# A nanobody against a bifidobacterial DUF5680 protein

How do you grip a surface that is both charged and greasy? This site combines a loop rich in lysine and glutamate, strands bearing aromatic rings, and a helical stretch that offers both kinds of chemistry. A binder has to cover the nonpolar parts without stranding the charges beside them.

Our target was a DUF5680 domain-containing protein from an unclassified Bifidobacterium, possibly just one domain of it: MISTSLSSFLVSAKAATYAAEKPVTFEPAFPGSHEFRFAKDNLHYRDIYYGSLHFAGQEIVEDESRAMWSMVYSGGILSNSTNPDNKNRDGNATEIYRFLKLALRKVSSDAPYRGPASFEAGEYRYTNRYIGDISDFSGEETIYAGSLPVYHLHYSGGSLQ

We began with this nanobody: QVQLVESGGGSVQAGGSLRLSCAASGTTSSLYSLGWFRQAPGKEREGVAALVTRSGVTYYADSVKGRFTVSLDNAKNTVYLQMNSLKPEDTALYYCAADEDWWPGYLSPFFYGYWGQGTQVTVSA

Computed backbone of the complex, before any changes:
Amino acid sequence: MISTSLSSFLVSAKAATYAAEKPVTFEPAFPGSHEFRFAKDNLHYRDIYYGSLHFAGQEIVEDESRAMWSMVYSGGILSNSTNPDNKNRDGNATEIYRFLKLALRKVSSDAPYRGPASFEAGEYRYTNRYIGDISDFSGEETIYAGSLPVYHLHYSGGSLQ
Amino acid sequence: QVQLVESGGGSVQAGGSLRLSCAASGTTSSLYSLGWFRQAPGKEREGVAALVTRSGVTYYADSVKGRFTVSLDNAKNTVYLQMNSLKPEDTALYYCAADEDWWPGYLSPFFYGYWGQGTQVTVSA
């Protein structure tokens, strides 16, 4: 019996994709979308999304050819957090996403959806709250710069029949 | 530590072609993404095409799909933008851009840390 728990698989998939420093990207199946893939044993992971400052998408896990789990998400940088003074790059947006990547790298098999319950570095604070379990859950994550919310994302998902 | 220099701009009549080049120098092995952006007078800078260096995956704005092709010559550290079937609305200052890290989007100028000075493309009716 090959036993890779869904939680352990999801942690591995996220570490290899959007939490990685330089992930492998794939030709997207849908025009205008972005796509990550990861596979181990019989499990195949896909993350497909649209957008960048605000984005929406889904993660799917298949066991061989059968979709068995999904998570949908929508969110991004709140408009009051952008700084128009950065001529080459929106420094607030890249700082927020750099911090988000640090937080998401702390994902664990106990809650393999997004990041930890809390994480802090510099002026940024990440929070993540959810209800339910891996088979039926919903949650939200927020990043604060000081007391100001600068990023927010909702997610939900679970087992597919 | 990365410098980008564009070339190949110029004037052409509608329906014509141009090929832009962007020579990268410095610590180019650290680059993750390369992109072409453009800015017409009075408009915001917009993404045109992008390429992820390690996988070769490319992205295009809807307005240029089928007409423009981005490519990379690793030996020369040069990214190209082949522009065919040019239209007057393609007239703009074209910028090469690059970044060392992954970000959620490749056609958003917010995610690029290195920029060239630009090369002018003018398409007459």
């Amino acid at each position: 019996m090959i036993s890779t728990s869904l939680s352990s698989f999801l942690v591995s998939a996220k570490a290899a994709t959007y939490a990685a420093e330089k992930p492998v990207t794939f030709e997207p199946a849908f025009p205008g979308s972005h796509e990550f893939r990861f596979a181990k044993d019989n499990l195949h992971y896909r993350d497909i999304y649209y957008g960048s400052l605000h984005f929406a998408g889904q993660e799917i896990v298949e066991d061989e050819s059968r979709a068995m789990w999904s998570m949908v998400y929508s969110g991004g940088i709140l408009s009051n957090s952008t700084n128009p003074d950065n001529k080459n790059r929106d420094g607030n947006a890249t700082e927020i996403y750099r911090f988000l990547k640090l937080a998401l790298r702390k994902v664990s098999s106990d809650a393999p959806y997004r990041g930890p319950a809390s994480f802090e570095a510099g002026e940024y604070r990440y929070t993540n709250r959810y209800i339910g379990d891996i088979s039926d859950f919903s949650g939200e994550e927020t990043i604060y710069a000081g007391s100001l919310p600068v990023y927010h994302l909702h997610y939900s998902g679970g087992s597919l029949q | 530590q990365v410098q980008l220099v564009e070339s190949g701009g110029g004037s052409v009549q509608a329906g014509g072609s141009l090929r832009l080049s962007c020579a990268a120098s410095g610590t180019t092995s650290s680059l993750y993404s390369l992109g072409w952006f453009r800015q017409a007078p009075g408009k915001e800078r917009e993404g045109v095409a992008a390429l992820v260096t390690r996988s070769g995956v490319t992205y295009y704005a809807d307005s240029v799909k089928g007409r423009f092709t981005v490519s990379l010559d690793n030996a020369k550290n040069t990214v190209y933008l082949q522009m065919n079937s040019l239209k007057p609305e393609d007239t703009a200052l074209y910028y090469c851009a690059a970044d060392e890290d992954w970000w959620p989007g490749y056609l958003s100028p917010f995610f690029y840390g290195y920029w060239g000075q630009g090369t002018q493309v003018t398409v007459s009716a």

Numbering runs sequentially along each chain, without an antibody scheme. Every structure and binding effect you will meet was computed, and none was measured. Each variant was made from the best design so far, which I will call the parent.

## CDR3 and CDR1 on the target surface

Bearing the G105S substitution, the binder was predicted to bind less strongly. Its Gly105, in CDR3, had only grazed the target's His34, Tyr49 and Ser52, yet serine left no reliable pose. Perhaps the loop needed glycine's backbone freedom or had no room for a side chain.

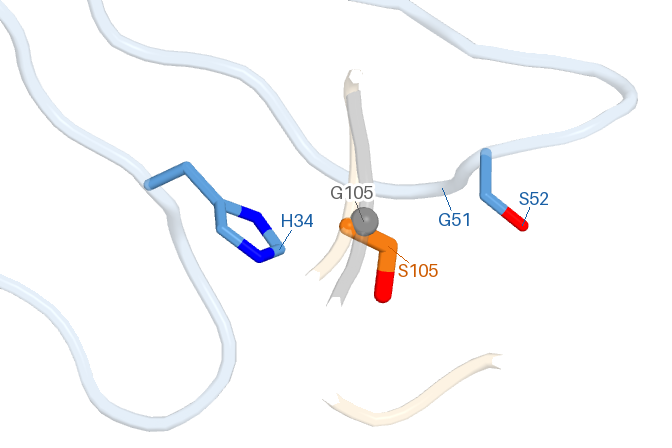
G105S near target His34, Gly51 and Ser52, with the old side chain gray, the new one orange and target residues blue. Only one of the repeated predictions is pictured each time, with dashes for its possible hydrogen bonds; a bond that most other predictions lack is treated as absent in the text.

If Y112I were tested, it would be expected to come out far behind the parent. The binder's Tyr112 had merely brushed target Asn88 and Arg89, and the isoleucine variant could not be placed with confidence. Such faint contacts did not explain the loss.

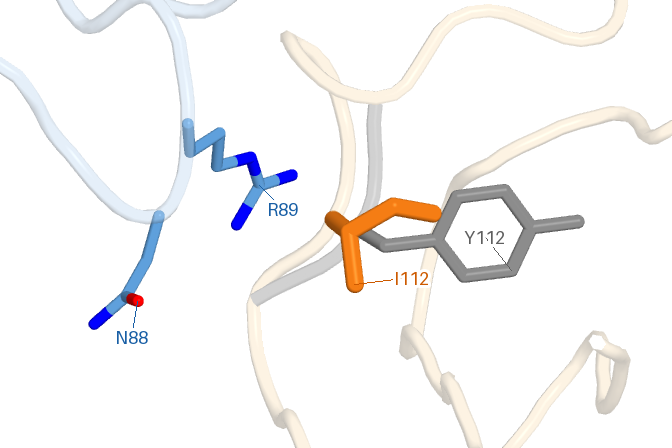
Y112I laid onto the parent's pose, beside target Asn88 and Arg89.

With D99N/F111Q introduced, predicted affinity fell sharply. In the parent, binder Asp99 formed a salt bridge with target Arg89, while Phe111 lay against target Ser52 and Tyr97. The variant gave up both a charge and a ring and had no convincing pose, so I cannot divide the blame.

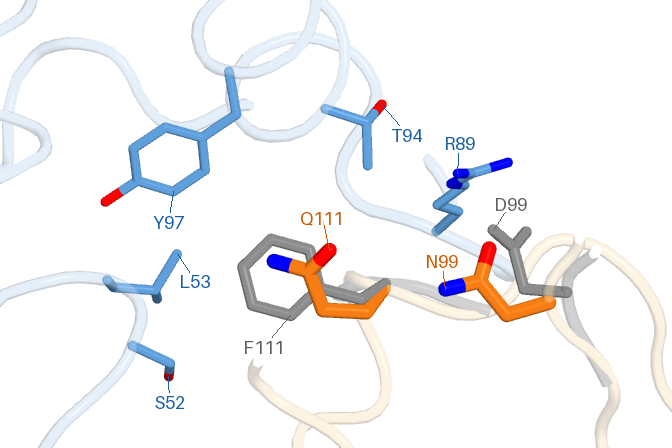
D99N/F111Q laid onto the parent's pose, with target Ser52, Leu53, Arg89, Thr94 and Tyr97.

Bearing Y32D/F111L, the binder was modelled as binding far less strongly, again without a dependable pose. Its Tyr32, in CDR1, had rested on target Lys22 and Pro23 and hydrogen-bonded to the proline's backbone. Leucine kept position 111 nonpolar, but two rings went at once, and either could have mattered.

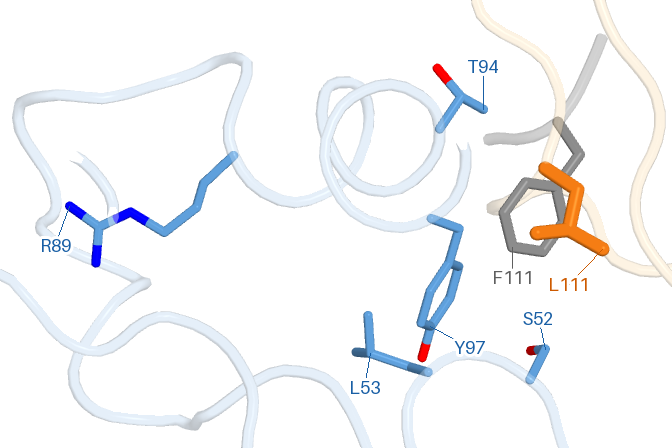
F111L among target Ser52, Leu53, Arg89, Thr94 and Tyr97.

Y32E, tested alone, should finish far behind the parent, according to the prediction. You might expect glutamate to suit the target's nearby Lys22, but no trustworthy pose emerged. I infer that a charge could not replace tyrosine's flat face and hydrogen bond at Pro23.

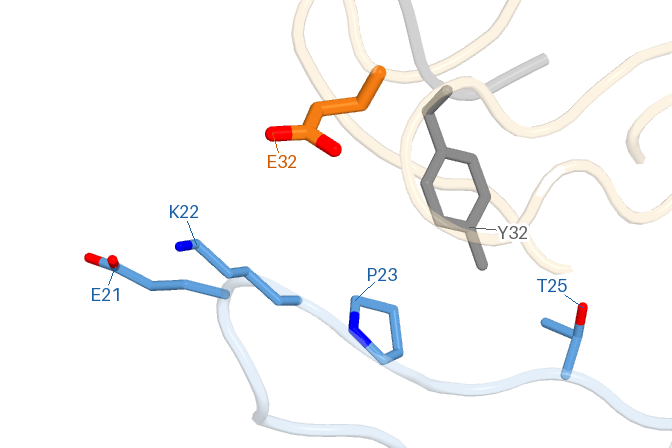
Y32E beside target Glu21, Lys22, Pro23 and Thr25.

With Y112T introduced, computed affinity dropped steeply, and the pose was again uncertain. Polar threonine had now fared poorly here, as had nonpolar isoleucine. Both are short and branch near the backbone, so the binder's Tyr112 may have supported the shape of CDR3 more than it gripped the target.

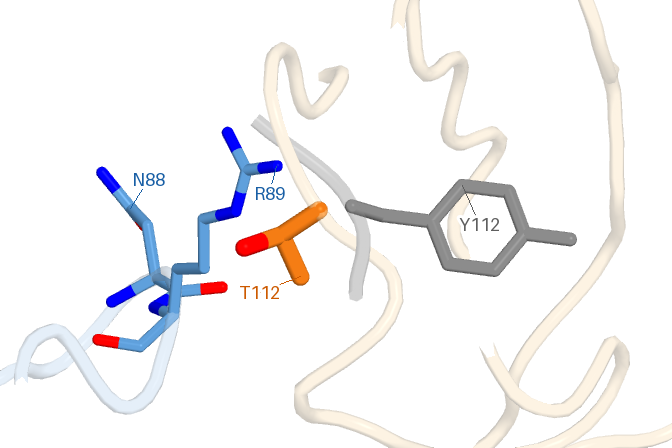
Y112T laid onto the parent's pose, next to target Asn88 and Arg89.

## Around the target's Leu53 and Tyr97

Bearing F110E, the binder was predicted to bind more strongly, and this variant became the parent. Its Phe110 had leaned on target Leu53 and Asp90. Glutamate kept the Leu53 contact, left Asp90 and hydrogen-bonded through its own backbone to target Thr94. Elsewhere, binder Asp101 gained a salt bridge with target Lys22, and Phe111 reached target Ala93. Removing a bulky ring may have let CDR3 settle differently.

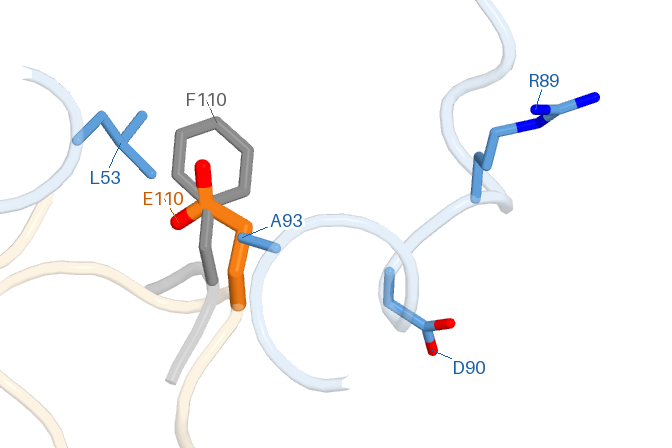
F110E with target Leu53, Arg89, Asp90 and Ala93.

Put to the test, P104H would be expected to trail this new parent badly. The binder's Pro104 had nestled against target Tyr49, Ser52 and Tyr97. Histidine kept the backbone hydrogen bond to Tyr49 but traded packing on that residue for target Phe55. The Asp101 salt bridge and Glu110 hydrogen bond also vanished, suggesting that proline's compact, rigid ring helped organize the loop.

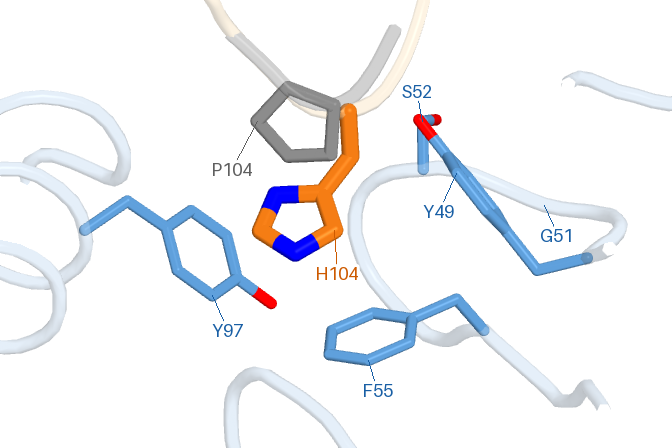
P104H among target Tyr49, Gly51, Ser52, Phe55 and Tyr97.

With E110V introduced, predicted affinity rose, and valine was carried forward. It still touched target Leu53, although the hydrogen bond to Thr94 and the Asp101 salt bridge were lost, and binder Phe111 shifted from target Ala93 to Ser52. So the earlier gain probably had not required glutamate's charge. A small nonpolar group plausibly fitted beside Leu53 better than a ring, without bringing an acid near target Asp90.

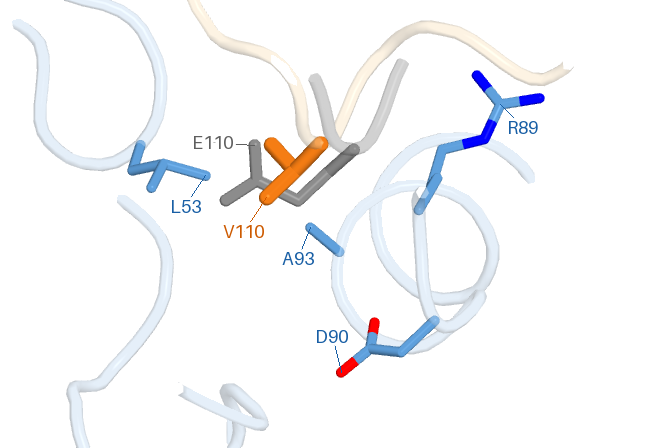
E110V with target Leu53, Arg89, Asp90 and Ala93.

## The target's Lys22 loop and neighboring surfaces

Bearing R54N/S108D, the binder was computed to bind more strongly, and both substitutions passed into the parent. In CDR2, Arg54 had hydrogen-bonded to the backbone of target Lys22 while holding a positive charge near that lysine's own. Asparagine removed the like-charge pairing, bonded to the backbones of Lys22 and Pro23, and touched Val24. Binder Asp108 kept serine's hydrogen bond to target Ser52, and Phe111 gained contact with target Thr94. Relief of repulsion is an appealing explanation, but neither substitution was tried alone.

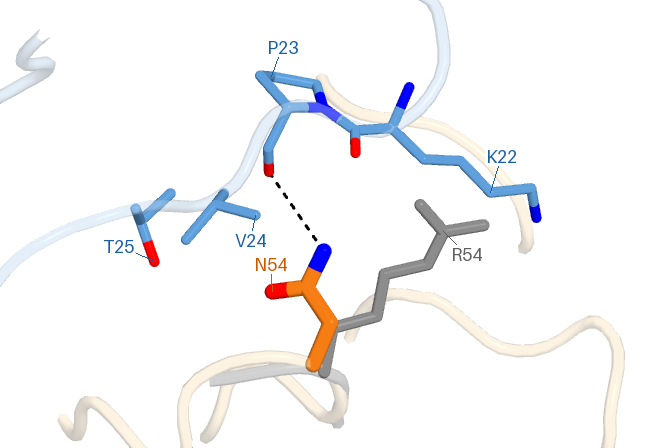
R54N beside target Lys22, Pro23, Val24 and Thr25.

If Y32G were tested, it should land far behind the parent, the modelling indicated. Glycine made no lasting target contact, and binder Asn54 and Trp102 lost hydrogen bonds to the same target loop. A new salt bridge from binder Asp101 to target Arg98 did not compensate. Tyr32 seemed to steady its neighbors as well as make its own contacts.

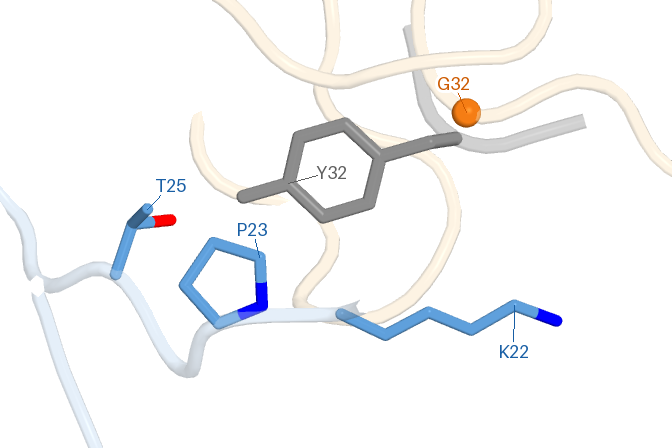
Y32G near target Lys22, Pro23 and Thr25.

With Y32W/W103Y introduced, modelled affinity fell. Binder Trp32 still covered target Lys22 and Pro23 and reached Thr25, but lacked tyrosine's hydrogen bond. On the target helix, binder Tyr103 retained packing on Thr94, Tyr97 and Arg98 and hydrogen-bonded to Arg98, while losing Lys101. Binder Asn54 and Glu100 also lost their bonds to Lys22. Staying aromatic was apparently not enough, though either swap could have been responsible.

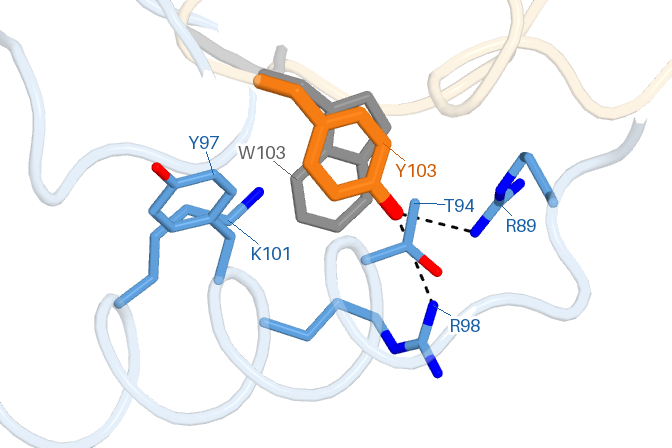
W103Y against target Arg89, Thr94, Tyr97, Arg98 and Lys101.

Bearing Y59W/Y106I, the binder was predicted to bind much less strongly. Both of these binder tyrosines had packed against target His34. Trp59 stayed there and added a hydrogen bond to the backbone of target Ser33, but Ile106 scarcely reached the histidine, and binder Pro104 slipped off target Tyr49. Losing the ring at 106 may have hurt, although this pair could not establish that.

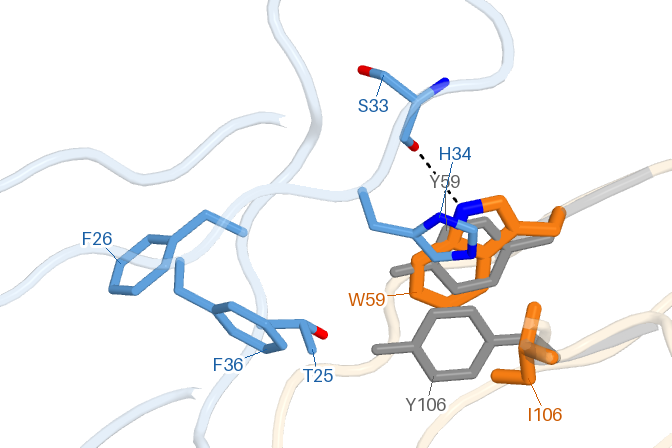
Y59W/Y106I with target Thr25, Phe26, Ser33, His34 and Phe36.

In a test, N54V would be expected to come out about level with the parent, which was retained. Valine only skimmed target Lys22, Pro23 and Val24, giving up asparagine's hydrogen bonds at little apparent cost. That fitted the idea that avoiding a positive charge at binder position 54 mattered more than those bonds.

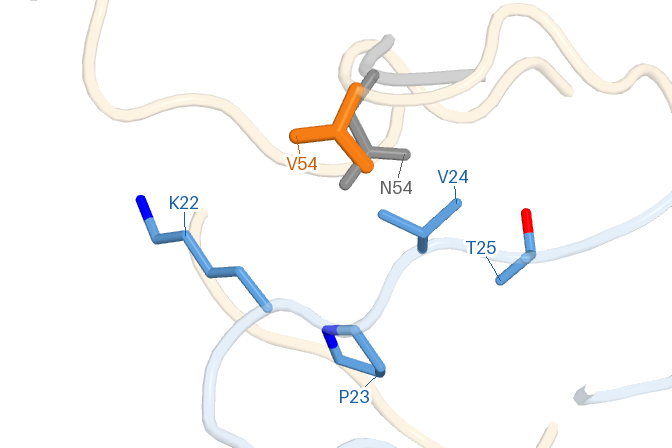
N54V beside target Lys22, Pro23, Val24 and Thr25.

With Y32D introduced, this time alone, predicted affinity plunged. Aspartate held no stable contact with the target, and binder Asn54 and Trp102 again lost hydrogen bonds to the Lys22 loop. Binder Arg45 met target Lys87, and Asp99 paired with target Arg89 once more, but these gains evidently could not replace the tyrosine.

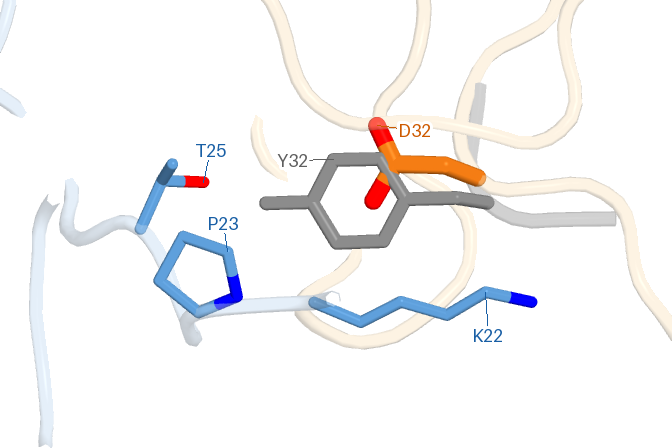
Y32D near target Lys22, Pro23 and Thr25.

## The whole interface

The best design overall carried R54N/S108D/F110V. It was predicted to bind far more strongly than the starting nanobody, with a confidently modelled interface: QVQLVESGGGSVQAGGSLRLSCAASGTTSSLYSLGWFRQAPGKEREGVAALVTNSGVTYYADSVKGRFTVSLDNAKNTVYLQMNSLKPEDTALYYCAADEDWWPGYLDPVFYGYWGQGTQVTVSA

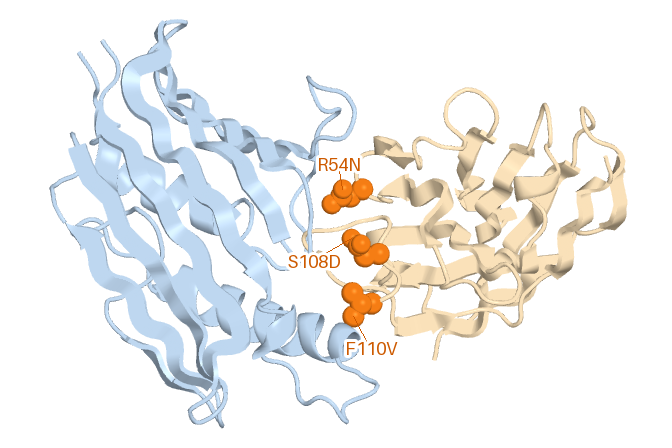
The final complex, with the target pale blue, the binder pale orange and side chains that differ from the start as orange spheres.

So what did this target want? At its Lys22 and Pro23, the predictions favored tyrosine at binder position 32, supplying both a ring and a hydrogen bond, and strongly disfavored acids or glycine. Nearby, neutral asparagine and valine served about equally at 54, where a positive charge is probably best avoided.

Aromatic residues carried much of the remaining modelled interface. Binder Trp102, never varied, covered target Tyr18, Pro23 and Phe36. Binder Trp103 and Phe111 lay on the helix at Thr94 and Tyr97, while Tyr59 and Tyr106 met target His34. Those four were changed only in paired substitutions, so the case for keeping each is less certain.

Within CDR3, the predictions favored keeping Pro104, Gly105 and Tyr112, even though the last two hardly touched the target. They accommodated aspartate at 108, hydrogen-bonded to target Ser52. At 110, which finally rested against target Asp90, they preferred small, nonpolar valine to either an acid or a bulky ring.